The problem at this site on the ascorbate-specific PTS system EIIA component from Leifsonia is one of mixed chemistry. Aromatic and aliphatic patches lie among charged side chains and exposed loops, and a binder has to cover the greasy parts while compensating any polar group it takes out of water. The structures and binding effects described here are all computed and would need confirming by experiment.

The target sequence is: MLPPLPERAIRLGATATDWRGAVRICGAALRDSGATTDVYTERMIGVIEEFGAYVVIAPGFALAHARPGSDVKTDGLAVVTLAEPVRFGHPHNDPVSVIIGLAVTTTDEHVGAVATLANVFNDGAVIPALAAASDDETVRELLGYTP

The starting design, a 94-residue minibinder, is: EEEEEEEEILEEMAKALRAAIALLPDSSVPNRQLYYYLMAVIPYPPGGAVRKEMRKIIEDFKNGNFDVDEFREFLEELLEEVEEELEEIRRRRR

The binder's second helix lies across target Tyr54, Ile57 and Val111, and the following loop meets the target's stretch from His65 to Pro68. The first helix reaches target Thr107, while the third faces target Glu50 and Phe51. Each variant is built on the current lead and compared with it, beginning with this design.

Carrying Ile9Phe, the design is predicted to bind more weakly than the current lead. Ile9, in the first helix, only grazes target Arg67, and with phenylalanine there the binder cannot be placed with confidence. The ring may be awkward to accommodate, though so light a contact explains little.

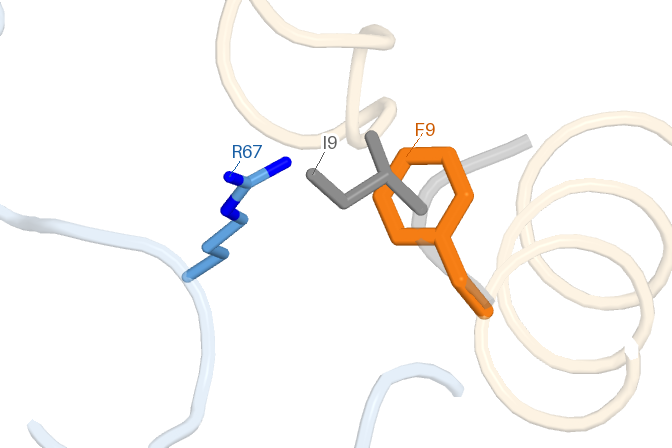
Ile9Phe beside target Arg67, with the old side chain in gray, the new one in orange and the target in blue. These views use one predicted model apiece and draw its polar contacts as dashes; the text counts only contacts that most of the models share.

Here's what Met39Asn does to this binder: it raises predicted affinity. Met39, in the second helix, rests against target Tyr54, Ile57, Leu63 and His65. Asparagine gives up Leu63 but hydrogen-bonds to the Tyr54 backbone, while its own backbone bonds to His65. Binder Tyr35 loses its bond to the Tyr54 backbone, and binder Tyr36 and Tyr37 gain packing. A shorter, polar residue seems to let the helix settle better, and this variant becomes the current lead.

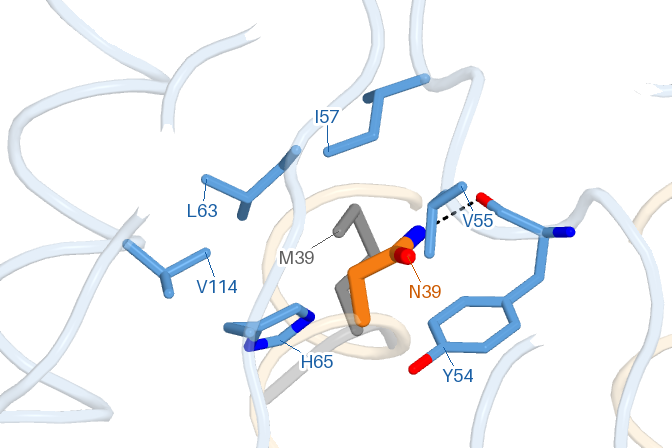
Met39Asn among target Tyr54, Ile57, Leu63 and His65.

In this binder, Tyr44Phe is expected to reduce binding sharply. Tyr44, in the loop after the second helix, lies against target Arg67, Pro68 and Thr107 and hydrogen-bonds to the threonine. The variant yields no reliable complex, and since only the hydroxyl is removed, the loss of that bond is the likely cause.

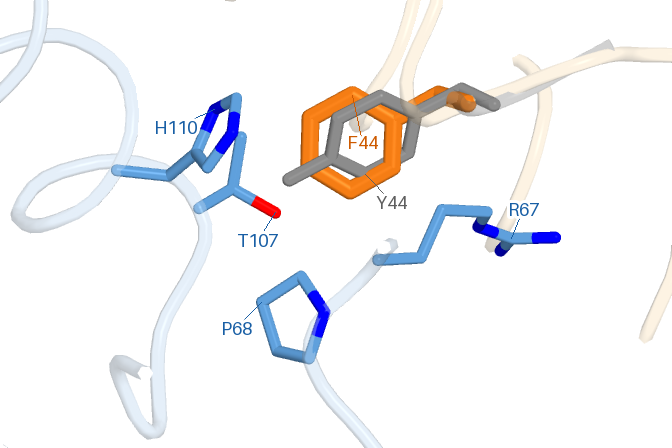
Tyr44Phe with target Arg67, Pro68, Thr107 and His110.

With Ala40Gly, the design is predicted to be a far weaker binder than the current lead. The Ala40 methyl projects from the second helix onto target Val111 and Val114, and without it the binding mode is uncertain. Glycine probably leaves a hole and loosens the helix as well.

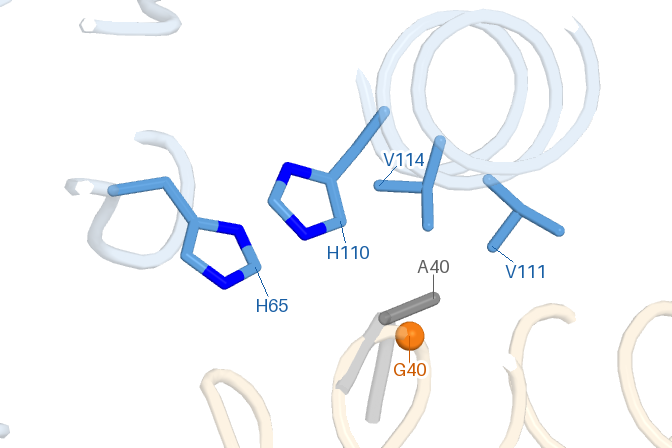
Ala40Gly near target His65, His110, Val111 and Val114.

What Gln33Glu does is lower the computed affinity, and by a lot. Gln33, in the second helix, just brushes target Ala118, Asn119 and Asn122, and the glutamate variant finds no convincing placement. A negative charge may be unwelcome here, but these faint contacts do not account for the size of the drop.

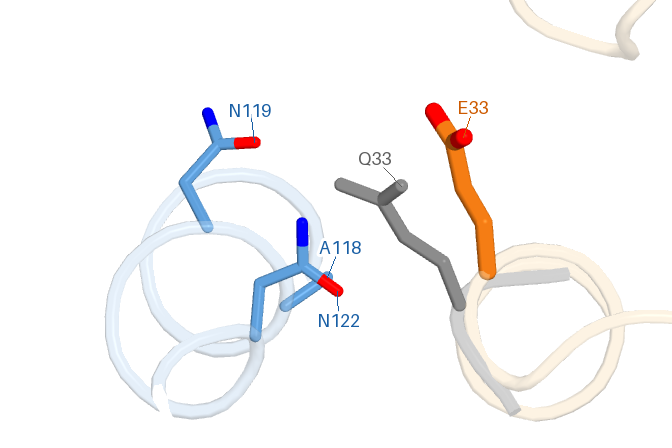
Gln33Glu opposite target Ala118, Asn119 and Asn122.

In this binder, Glu12Gln + Ala20Gly greatly reduces modelled binding. Both sit in the first helix, where Glu12 hydrogen-bonds to target Thr107 and Ala20 only skims target Val111. No dependable complex emerges. Altered hydrogen bonding or a floppier helix could be responsible, and this variant cannot separate them.

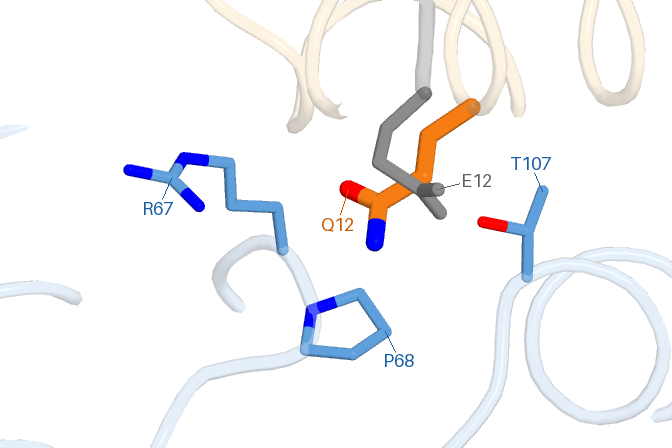
The Glu12Gln mutation of the pair, with target Arg67, Pro68 and Thr107.

Carrying Leu23Phe, the binder is expected to hold far more weakly than the current lead. Leu23, in the first helix, leans on target Val111, and the phenylalanine variant has no well-defined position on the target. Both side chains are hydrophobic, so the trouble is presumably the ring's size and shape.

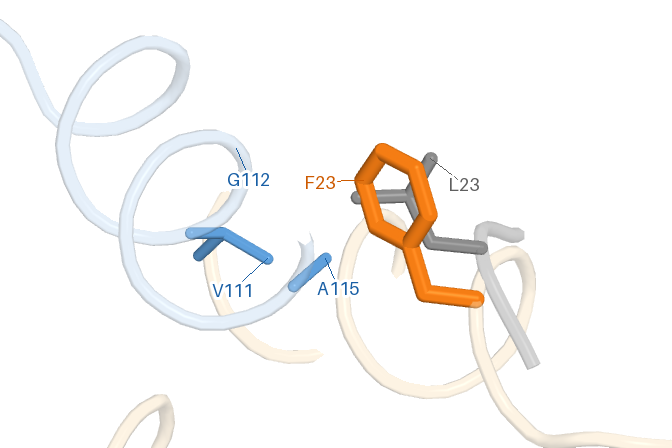
Leu23Phe facing target Val111, Gly112 and Ala115.

Here's what Tyr36Asp does: it lowers predicted affinity steeply. From the second helix, Tyr36 covers a broad hydrophobic patch made of target Ile57, Phe61, Val114, Leu117, Ala118 and Phe121. Aspartate would strip away that packing and bring a charge to a nonpolar surface, which is probably why no trustworthy complex results.

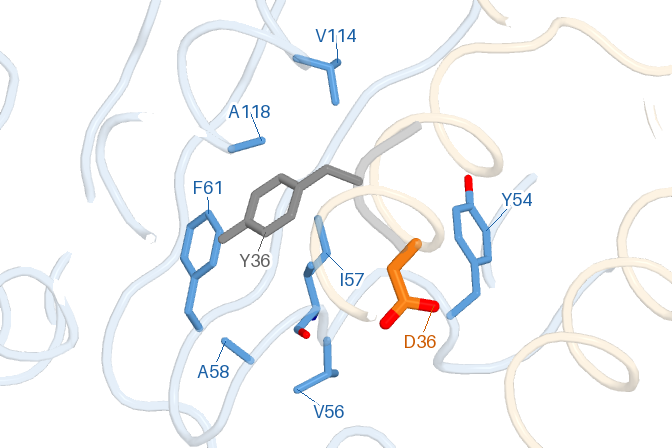
Tyr36Asp, laid onto the earlier design's pose, among target Ile57, Phe61, Val114 and Ala118.

In this binder, Pro43Tyr cuts computed binding severely. Pro43, in the loop, nestles against target His65, Ala66 and Arg67, whereas the tyrosine variant cannot be positioned reliably. Proline likely fixes the shape of the loop, in a space too tight for a large aromatic ring.

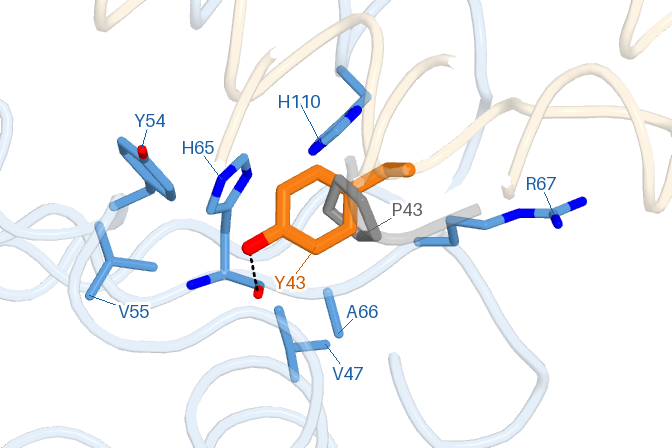
Pro43Tyr with target His65, Ala66, Arg67 and their neighbours.

Carrying Ile9Leu + Tyr36Phe, the design is predicted to bind more strongly than the current lead. Leu9 still lies against target Arg67 and adds a hydrogen bond to it through its own backbone, and Phe36 covers the same patch as the tyrosine. Binder Arg32 now meets target Ala58 and bonds to the backbone of target Phe121, while binder Gln33 settles onto target Ala118. Shedding a hydroxyl plausibly suits that greasy patch, but neither mutation can be credited alone. Both are carried forward.

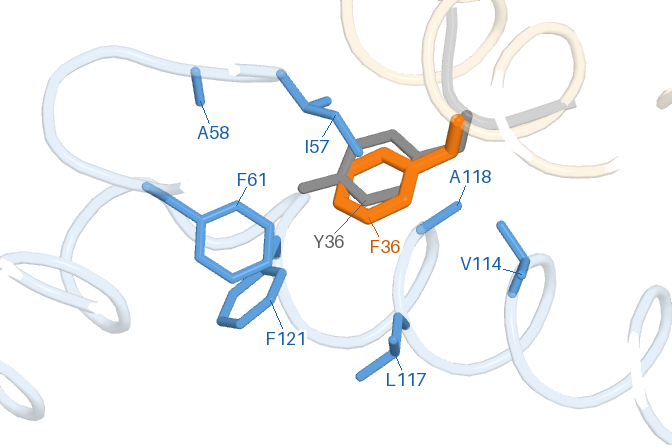
The Tyr36Phe mutation of the pair, among target Ile57, Phe61, Val114, Leu117, Ala118 and Phe121.

The effect of Lys62Val is to lower the expected affinity. Lys62, in the third helix, hardly reaches target His92, whereas valine contacts target Tyr54, His90 and Pro91, and binder Pro45 picks up target Phe51. However, binder Leu23 comes off target Val111 and binder Gln33 off target Ala118, so the local gain may come at the expense of the wider fit.

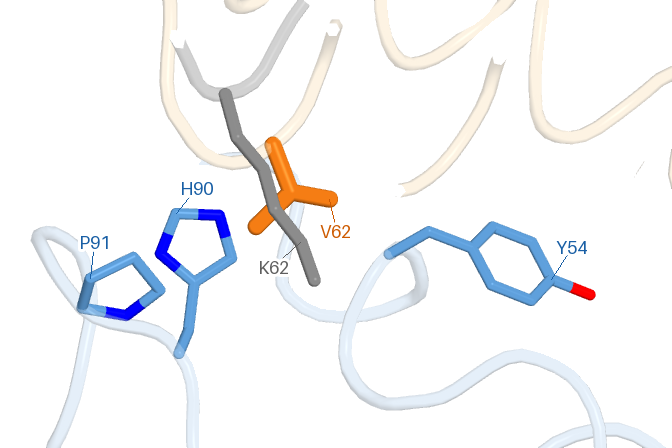
Lys62Val beside target Tyr54, His90 and Pro91.

In this binder, Met54Phe reduces predicted binding. Met54, in the third helix, sits against target Phe51, which the new phenylalanine scarcely reaches. A flexible methionine can apparently follow the surface of that ring in a way that a rigid aromatic cannot from this position.

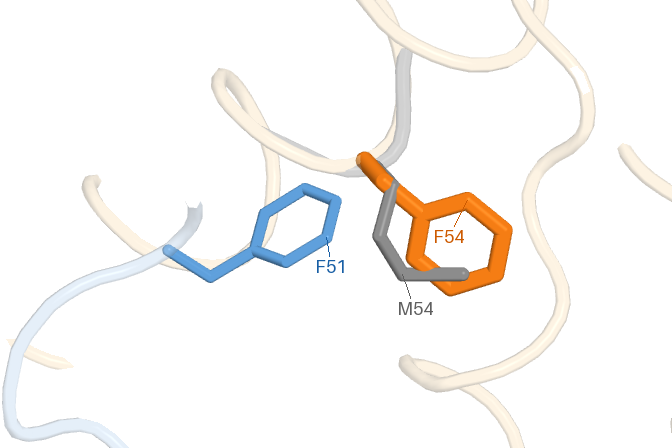
Met54Phe next to target Phe51.

With Glu12Gln alone, the design is computed to be a much weaker binder than the current lead. Glutamine leaves target Thr107 and hydrogen-bonds instead to target Arg67 and the Pro68 backbone. Binder Tyr44 also loses its bond to Thr107, and binder Met54 slips off target Phe51. The new bonds appear to be a poor exchange for those to the threonine.

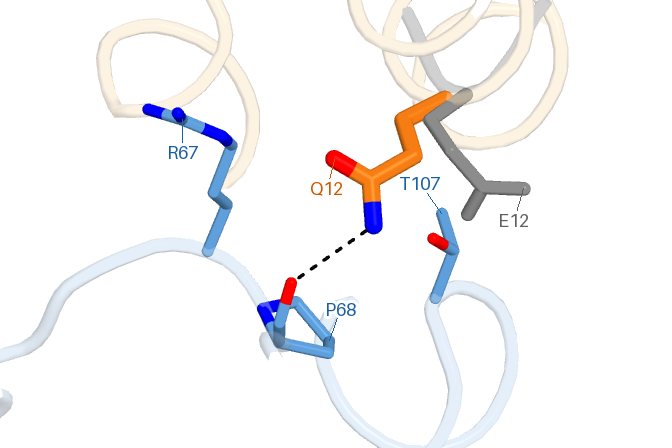
Glu12Gln with target Arg67, Pro68 and Thr107.

Here's what Tyr35Asn does to this binder: it raises modelled affinity. Tyr35, in the second helix, lies on target Tyr54 and Ile57 and hydrogen-bonds to target His90. Asparagine keeps only Ile57 as a partner, but now bonds to its backbone. As at binder position 39, a short amide that reaches the target's main chain seems worth more than bulk. This variant becomes the current lead.

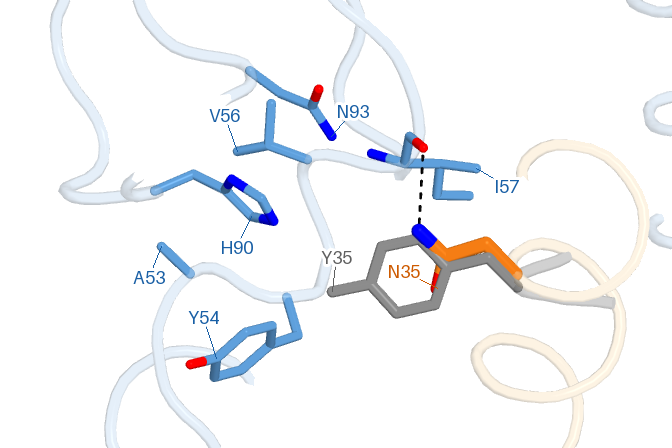
Tyr35Asn near target Tyr54, Ile57 and His90.

In this new background, Glu12Gln is predicted to reduce binding. Glutamine again trades target Thr107 for Arg67 and the Pro68 backbone, and binder Tyr44 shifts its hydrogen bond from Thr107 to target His110. Binder Ile42 gains contact with target Tyr54 as binder Arg51 loses target Phe51. The recurring feature, and so the likely cause, is the loss of bonds to Thr107.

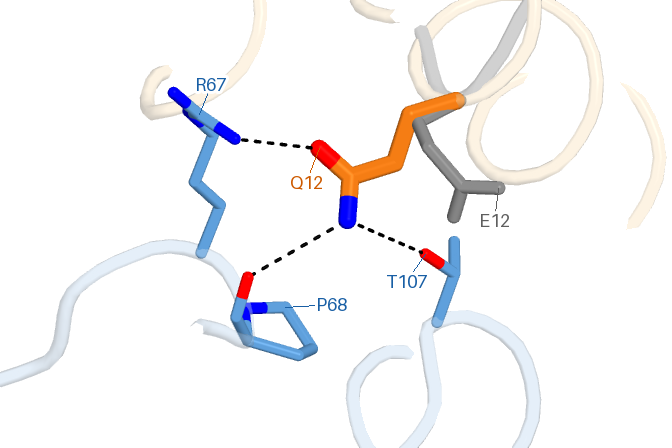
Glu12Gln shown against target Arg67, Pro68 and Thr107.

Carrying Glu12Gln + Tyr44Phe, the design is expected to bind less tightly than the current lead. Gln12 makes the same switch of partners. Phe44 keeps the packing against target Arg67, Pro68, Thr107 and His110, but lacks both the hydroxyl bond to Thr107 and the backbone bond to Arg67. Binder Met54 also leaves target Phe51. This fits a need to engage Thr107, without showing each mutation's share.

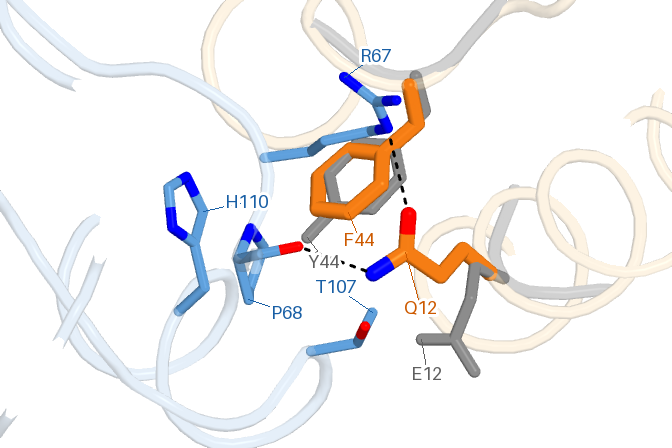
Glu12Gln + Tyr44Phe with target Arg67, Pro68, Thr107 and His110.

What Leu9Lys does is lower the predicted affinity. Either side chain lies against target Arg67, so the contacts alone do not explain the difference. Placing a positive charge beside the arginine is a plausible cost.

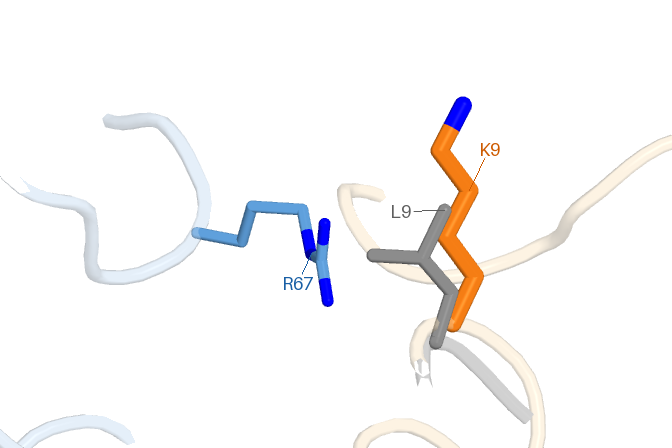
Leu9Lys alongside target Arg67.

In this binder, Tyr44Phe on its own reduces computed binding. The ring keeps its packing and the backbone still bonds to target Arg67, but the hydrogen bond to target Thr107 is gone. Around target Tyr54, binder Asn39 and Ile42 gain contact while binder Lys62 loses it. With the ring's partners unchanged, the hydroxyl itself appears to matter.

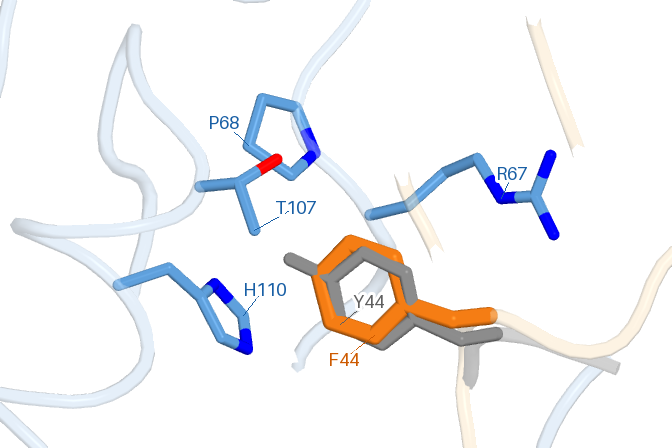
Tyr44Phe among target Arg67, Pro68, Thr107 and His110.

The best design overall carries Ile9Leu + Tyr35Asn + Tyr36Phe + Met39Asn. It is predicted to bind far better than the starting design, and its interface is modelled with confidence.

Its sequence is: EEEEEEEELLEEMAKALRAAIALLPDSSVPNRQLNFYLNAVIPYPPGGAVRKEMRKIIEDFKNGNFDVDEFREFLEELLEEVEEELEEIRRRRR

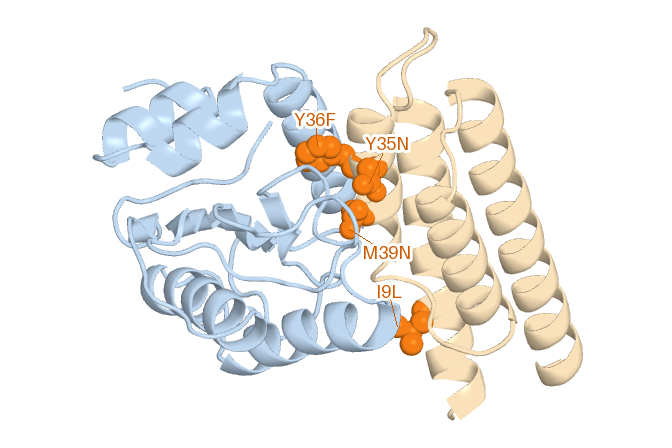
The whole final complex, with the target in pale blue, the binder in pale orange and the side chains that differ from the start as orange spheres.

For this target, the predictions favor a second helix that combines hydrophobic packing with hydrogen bonds to exposed backbone. That means an aromatic ring at binder position 36, phenylalanine in the best design, over the patch around target Phe61 and Leu117, and an alanine at 40 against target Val111 and Val114. At binder positions 35 and 39, it means asparagines that reach the main chain of target Ile57 and Tyr54.

They also favor keeping binder Glu12 and Tyr44 bonded to target Thr107, with proline at 43 in the binder's loop. Aliphatic side chains suit binder positions 9 and 23, and methionine at 54 suits target Phe51. Binder Arg51 and Arg55 form salt bridges with target Glu50, though no variant tests them.

The predictions argue against aromatic rings at binder positions 9, 23, 43 and 54, acids at 33 and 36, lysine at 9, glycine at 40 and valine at 62. They also discourage the seemingly conservative glutamine at 12 and phenylalanine at 44. Added bulk or new contacts are no guarantee of better predicted binding here, and what seems to count is which partner each side chain engages.